Fitting a small helical binder to a GIY-YIG nuclease family protein

A protein surface that mixes greasy and charged side chains poses a chemical problem: a binder has to cover the hydrophobic patches without burying charges that have no partner. The site here, on a GIY-YIG nuclease family protein from Hyphomicrobiales, is such a surface, made mostly of strands and loops. The structures and effects described below come from a model, so they are plausible predictions that no measurement has verified.

Target sequence: MPKHLVVAVDWFGPYKSIEDARAVMRQDNFAPGLYFAIGRTDPDEEIQPQYVGISTALASKVGNRHHKLGKIDNLSLWVGEVGTAAPGGRKLKKTPPTLDMAEWLLAFFLAPALNQKKTIDIPNVAVSLLNRWWKTDYETPYVRRPHADWPDLIDYLGHYYPTKIVWFGGKLKRVPPIIPSA

Starting binder, 68 residues: MLDVDVDDVPDYFIEKIREFIKTIKAFKKSLDLNRKRDREIRKLATILLKYHQAMVKQYDERKRREGR

Backbone model:
Amino acid sequence: MPKHLVVAVDWFGPYKSIEDARAVMRQDNFAPGLYFAIGRTDPDEEIQPQYVGISTALASKVGNRHHKLGKIDNLSLWVGEVGTAAPGGRKLKKTPPTLDMAEWLLAFFLAPALNQKKTIDIPNVAVSLLNRWWKTDYETPYVRRPHADWPDLIDYLGHYYPTKIVWFGGKLKRVPPIIPSA
Amino acid sequence: MLDVDVDDVPDYFIEKIREFIKTIKAFKKSLDLNRKRDREIRKLATILLKYHQAMVKQYDERKRREGR
């Protein structure tokens, strides 16, 4: 029986303000879901991935008083949902395990500047994460990823095999096997 | 597109790759091709599948060269 998950996330954005994203989250019932913030916290810093998170009550979690989002200038905020996963298909798209694994993979392998804990320990389940990006109409796809560092695919096969991070039409990065913390 | 050489697979890991190929195939079969988003994901899943199938093919070819 396979223990390796395949998770496909659909991302919708960008939203230029927290309040615009919250309004959409309430109206279109994005609970449970993911969010991903791009911007900077220092005027001398490049625009970069800043934070990835999940919530079962996404509209409540994403607010102006959010402990991380309020610090980000030039904000580009993306709202995500698991479109499907395997094993389990669409019935698992809203379960905490698929959301947890998508967040963990992004936090660990991208290391967004404001993420903490999930950037230290490696994920405990093998996961292949596929990303698609859509405009705020939910129907028009983007041709390109929203940031150079945000990959199309993370193919994590477990602790003892290289992880592949893939930017389609671009590069493949091999991350060496990661030894768990003692 | 994954257009680089595929990784060599050590003997102790090949069965995990074969099992994952089954998972990718099941994932592709679970997609509803009447849905635009599922058609897009199917394209990505096909690339992932072909990459892992190439790993197994390279492994099998290596084993034939080493043995009989």

The binder meets the target with an opening loop, two helices and the loop between them. Each mutant is made from, and compared with, the best design so far, called the working design. Changes are always in the binder.

The first mutant has isoleucine in place of Phe20, which rests on the target's His4 and Val6 from the first helix. The change is predicted to be harmful. Ile20 keeps His4 but loses Val6, probably because it has less reach than the ring. A few contacts form elsewhere, but salt bridges to the target's Arg90 and Arg132 disappear. Phe20 stays.

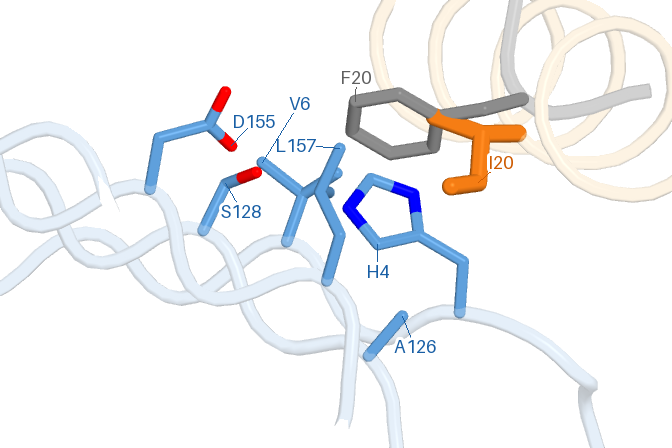
Isoleucine in place of Phe20 near the target's His4 and Val6, with the old side chain gray, the new one orange and target residues blue. Throughout, dashed lines are the polar contacts of just the one model drawn; only those that persist from model to model count as bonds in the text.

In the second helix, isoleucine goes in place of Leu48, which lies against the target's Ser128 and Leu153. Predicted affinity decreases sharply, and the model cannot place the binder reliably. The two side chains are isomers, so shape is the likely cause: isoleucine branches next to the backbone, leucine one carbon farther out.

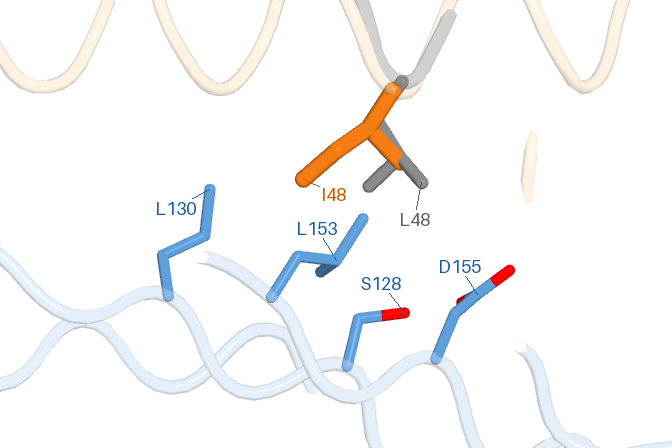
Isoleucine in place of Leu48, with the target's Ser128, Leu130, Leu153 and Asp155.

Two changes come together in the same helix: alanine in place of Asp38, which forms a salt bridge with the target's Arg90, and histidine in place of Tyr51, which leans on the target's Lys164. The modelled interface deteriorates badly, leaving no dependable binding geometry. Alanine cannot pair with arginine, and histidine offers a smaller, more polar ring, but either loss could be responsible.

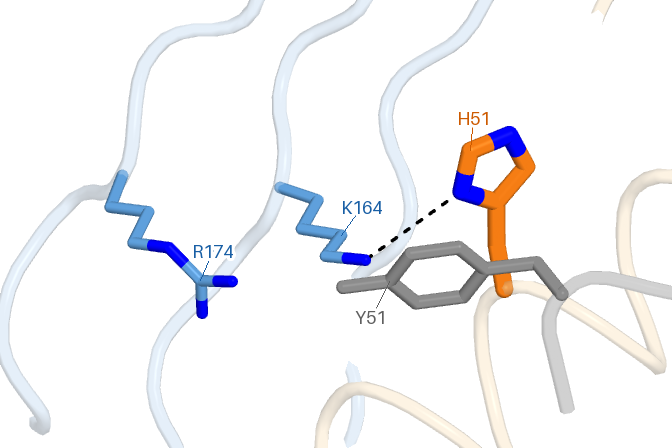
Histidine in place of Tyr51, with the target's Lys164 and Arg174.

Another mutant has only phenylalanine in place of Tyr51, removing the hydroxyl from the ring beside the target's Lys164. Predicted affinity increases. Phe51 keeps that contact and adds the target's Asp155. In the opening loop, the binder gains a contact with the target's Pro162 and loses a backbone hydrogen bond to its Arg174. The six-membered ring seems to be the useful part, and it may settle more easily without the hydroxyl. This mutant becomes the working design.

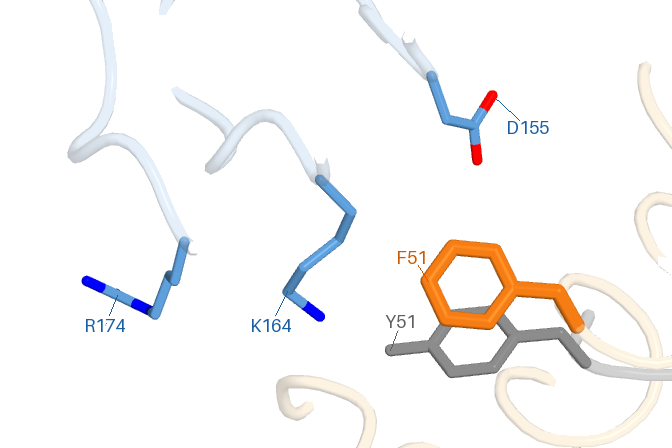
Phenylalanine in place of Tyr51, with the target's Asp155, Lys164 and Arg174.

Aspartate in place of Glu19 shortens a first-helix side chain that has no lasting contact with the target. The change is predicted to be harmless, though it brings no gain. Asp19 finds no partner either, while the binder's Leu48 picks up the target's Asp155. Keeping the same charge away from the interface probably alters little, and the working design retains Glu19.

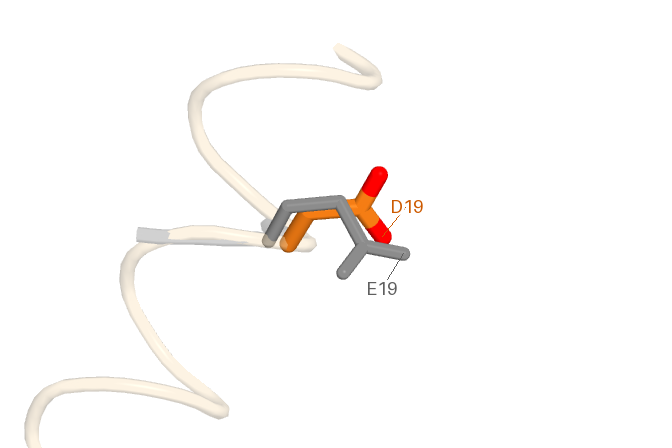
Aspartate in place of Glu19, with no target residue near enough to draw.

The next mutant combines glycine in place of Ile41, which sits on the target's Ala8, with histidine in place of Ala45, which grazes the target's Leu130. Both are in the second helix. The pair is predicted to be very harmful, and the binder's position becomes uncertain. Glycine removes packing and tends to loosen a helix, while histidine may crowd the space that alanine occupies. Their effects cannot be separated.

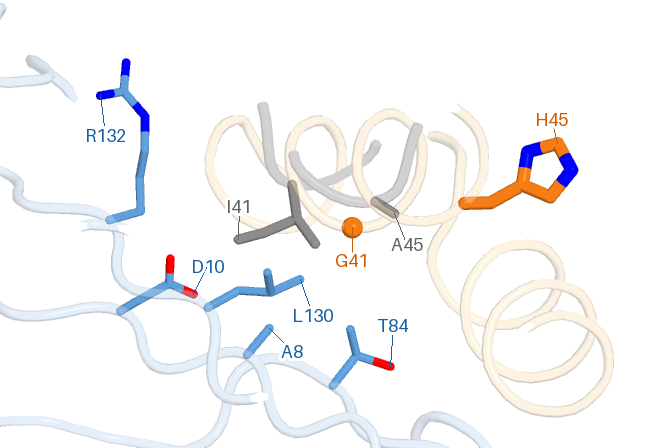
Glycine in place of Ile41 and histidine in place of Ala45, laid onto the earlier design's pose near the target's Ala8, Asp10 and Leu130.

Methionine in place of Phe27 is paired with leucine in place of Arg37. Phe27, in the first helix, covers the target's Val6, Thr84 and Ala86. Arg37, in the second, lies along the target's Asp10, Phe12 and Trp134 and forms a salt bridge with its Glu81. Predicted affinity decreases steeply, with no trustworthy arrangement of the complex. Giving up a broad ring, a well-paired charge or both could explain this.

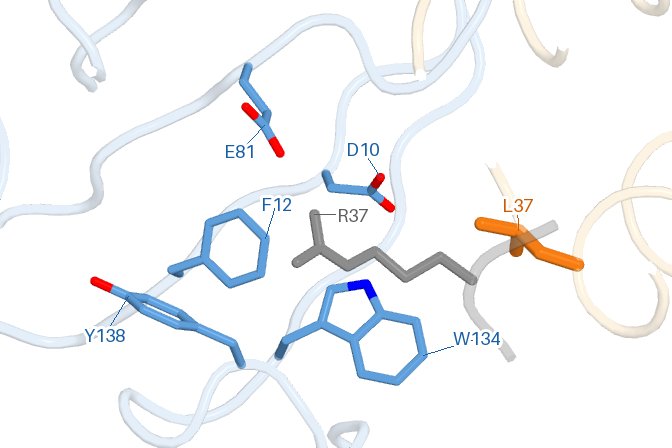
Leucine in place of Arg37, laid onto the earlier design's pose beside the target's Asp10, Phe12, Glu81 and Trp134.

Leucine in place of Ile24 alters a first-helix residue that only brushes the target's Val6. The modelled interface improves. Leu24 touches Val6 just as lightly, and the differences appear in the second helix: Ile41 reaches the target's Leu130, Leu48 reaches its Asp155, and Phe51 trades Asp155 for the target's Val166. The benefit is probably indirect, perhaps because leucine suits a helix better or adjusts how the two helices meet. Leu24 joins Phe51 in the working design.

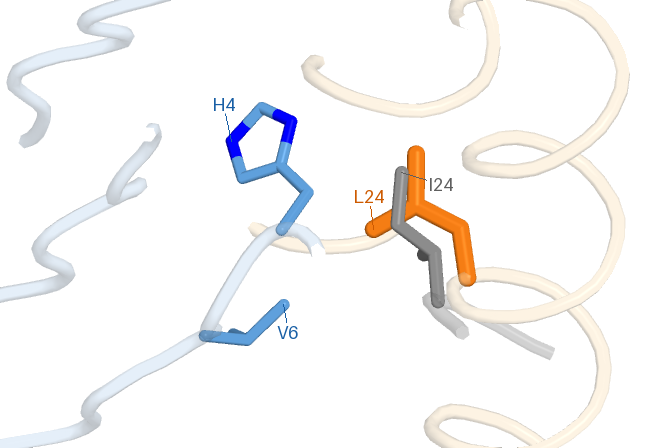
Leucine in place of Ile24, with the target's His4 and Val6.

Valine then goes in place of Leu48, which now touches the target's Ser128, Leu153 and Asp155. The modelled interface deteriorates greatly. Val48 holds only Leu153, and the binder's Ile41 loses the target's Leu130. Valine branches early, as isoleucine does, and is also shorter, so it probably cannot fill the space.

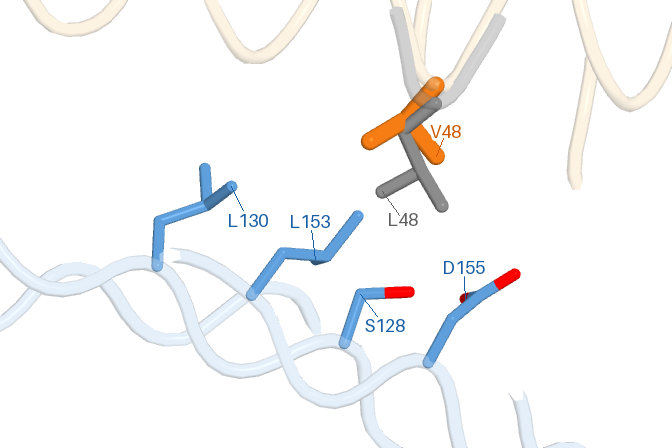
Valine in place of Leu48, with the target's Ser128, Leu130, Leu153 and Asp155.

In the loop between the helices, aspartate goes in place of Leu31, which makes only a glancing contact with the target's Thr84. Predicted affinity decreases greatly, and the model settles on no reliable placement. So light a contact does not explain the result. Leucine may support the binder's own fold in a spot where a charge is costly.

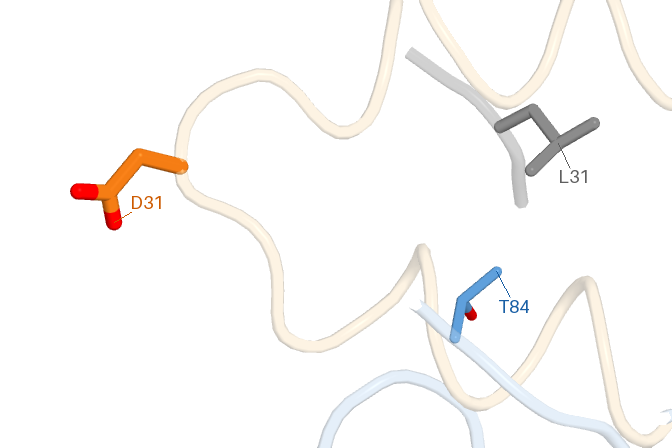
Aspartate in place of Leu31, laid onto the earlier design's pose near the target's Thr84.

Lysine in place of Leu48 brings a positive charge to the side chain that meets the target's Ser128, Leu153 and Asp155. This is predicted to be severely harmful, and no credible binding geometry emerges. Even with Asp155 nearby, lysine apparently cannot make up for the lost packing. All three replacements suggest that this spot needs leucine's particular hydrophobic shape.

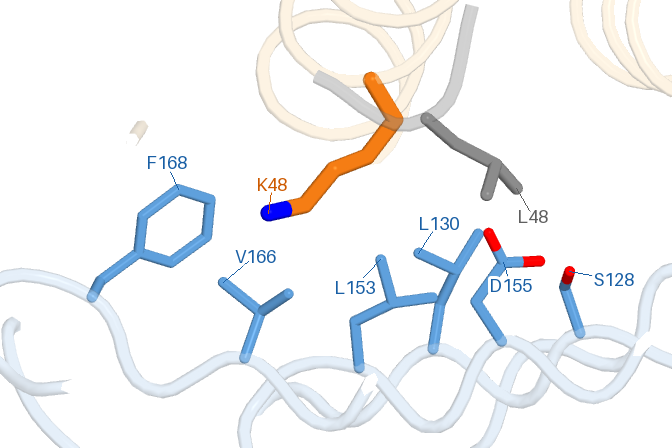
Lysine in place of Leu48, with the target's Ser128, Leu130, Leu153 and Asp155.

One helical turn away, lysine goes in place of Leu44, which nestles against the target's Leu130, Arg132 and Asp152. The modelled interface deteriorates so far that the binder's position is in doubt. Leucine can pack on the carbon portions of charged side chains, whereas lysine would likely bury its own charge close to Arg132.

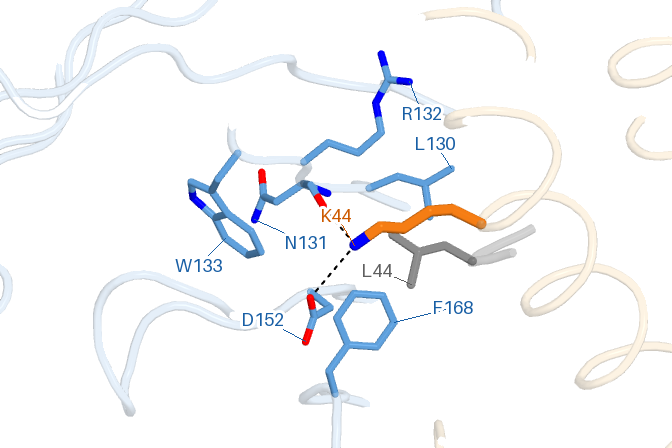
Lysine in place of Leu44, with the target's Leu130, Arg132 and Asp152.

Tyrosine in place of Arg35, in the connecting loop, removes a positive charge that sits close to the target's positive Arg90. Predicted affinity decreases by a wide margin. Tyr35 makes no lasting contact, and the binder loses the Asp38 salt bridge to Arg90, along with contacts to the target's Ala85 and Tyr138. Despite the apparent repulsion, arginine may help hold the loop in a shape that positions its neighbors.

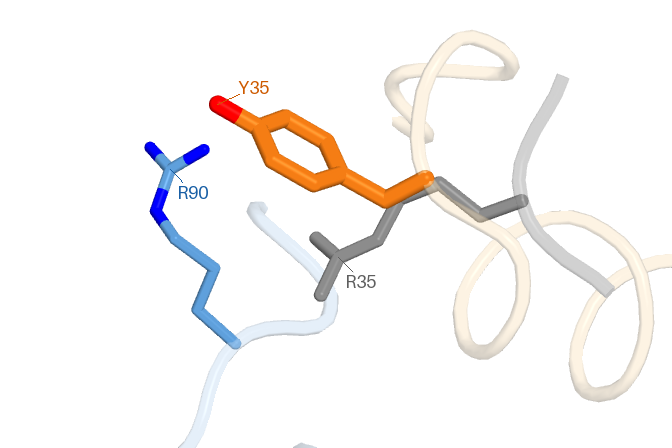
Tyrosine in place of Arg35, with the target's Arg90.

A further mutant alters both helices, with leucine in place of Phe13, which touches the target's Leu157 and Tyr161, and histidine in place of Ile41, which touches its Ala8 and Leu130. Together they are predicted to be helpful. Leu13 keeps only Tyr161. His41 keeps Ala8, exchanges Leu130 for the target's Arg132 and forms a hydrogen bond to the target's Asp10, while the binder's His52 adds packing on the target's Asp155. A ring that both packs and hydrogen bonds plausibly suits this partly polar spot, but neither change is tested alone. Both enter the working design.

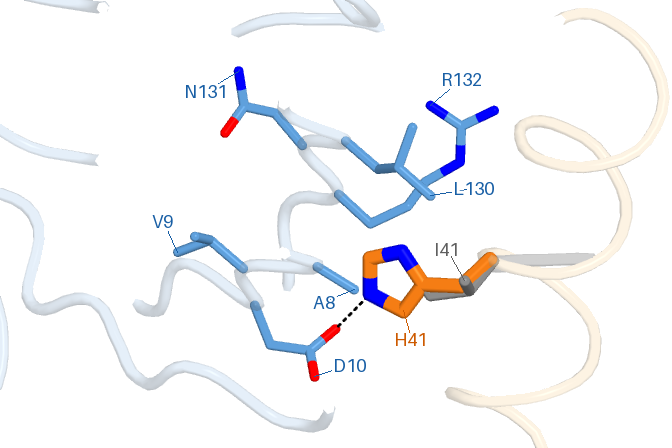
Histidine in place of Ile41, with the target's Ala8, Asp10, Leu130 and Arg132.

Arginine in place of Asn34 changes a connecting-loop residue with no persistent target contact. The change is predicted to be strongly harmful. Arg34 gains no partner, the binder's Thr23 and Phe27 both lose the target's Ala86, and the binder's Arg35 no longer lies close to the target's Arg90. Asparagine often stabilizes turns, so its loss may reshape the loop.

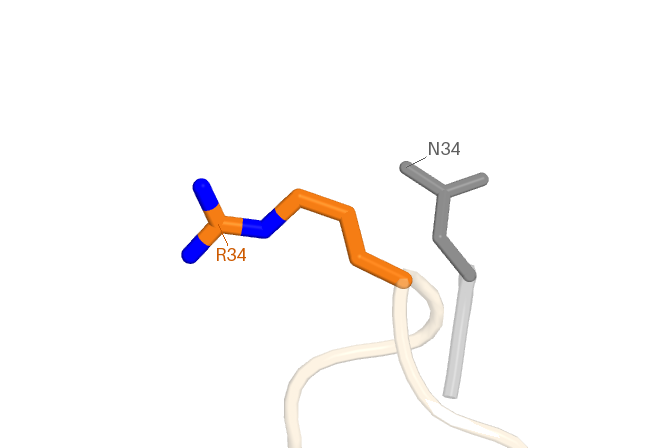
Arginine in place of Asn34, with no target residue near enough to draw.

Proline in place of Val6, a binder residue in the opening loop with no regular target contact, comes with aspartate in place of Glu19, which now skims the target's Lys3. Predicted affinity is essentially unchanged. Pro6 stays clear of the target, and Asp19 forms a salt bridge with Lys3. The opening loop gains contacts with the target's Leu172 and Arg174, while Leu44 loses the target's Asp152. Salt bridges near water often add little, which may be the case here. Neither change is kept.

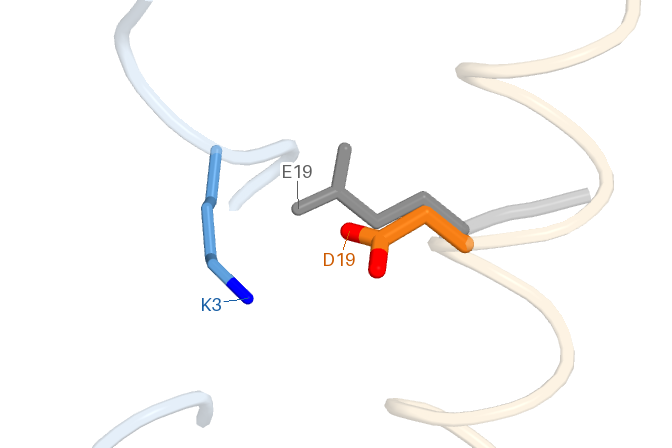
Aspartate in place of Glu19, with the target's Lys3.

The best design overall carries Leu13, Leu24, His41 and Phe51. Its modelled interface is much better than that of the starting binder and is predicted with confidence.

Final binder: MLDVDVDDVPDYLIEKIREFIKTLKAFKKSLDLNRKRDREHRKLATILLKFHQAMVKQYDERKRREGR

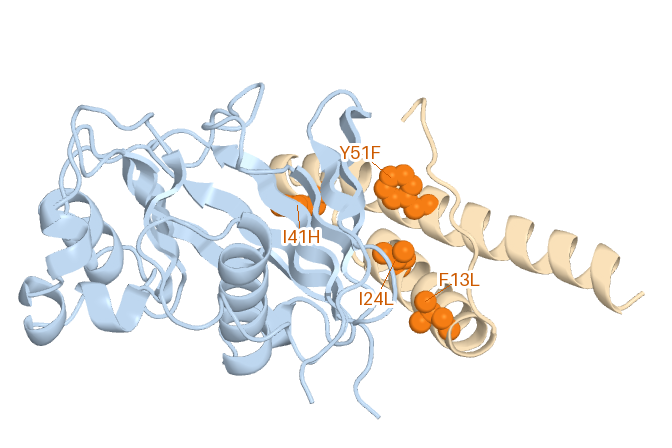
The final complex, with the target pale blue, the binder pale orange and the side chains that differ from the start as orange spheres.

For this target, the predictions favor a second helix with leucines at 44 and 48 over the target's Leu130 and Leu153, and phenylalanine at 51 against its Lys164 and Val166. In the first helix they favor phenylalanine at 20 beside the target's Val6, with leucine at 24. Phe27 covers the neighboring patch, although it is only changed as part of a pair.

Polar partners surround this core. The binder's Asp7 pairs with the target's Lys164 and Arg174, Asp38 with Arg90, Glu40 with Arg132 and His52 with Asp155, while the binder's Arg37 lies along the target's Phe12 and Trp134. Histidine at 41, bonded to the target's Asp10, is favored in combination with leucine at 13.

The predictions argue against lysine at 44 or 48, side chains that branch next to the backbone at 20 or 48, and casual changes to Leu31, Asn34 or Arg35, whose loop appears to matter more than its few direct contacts suggest.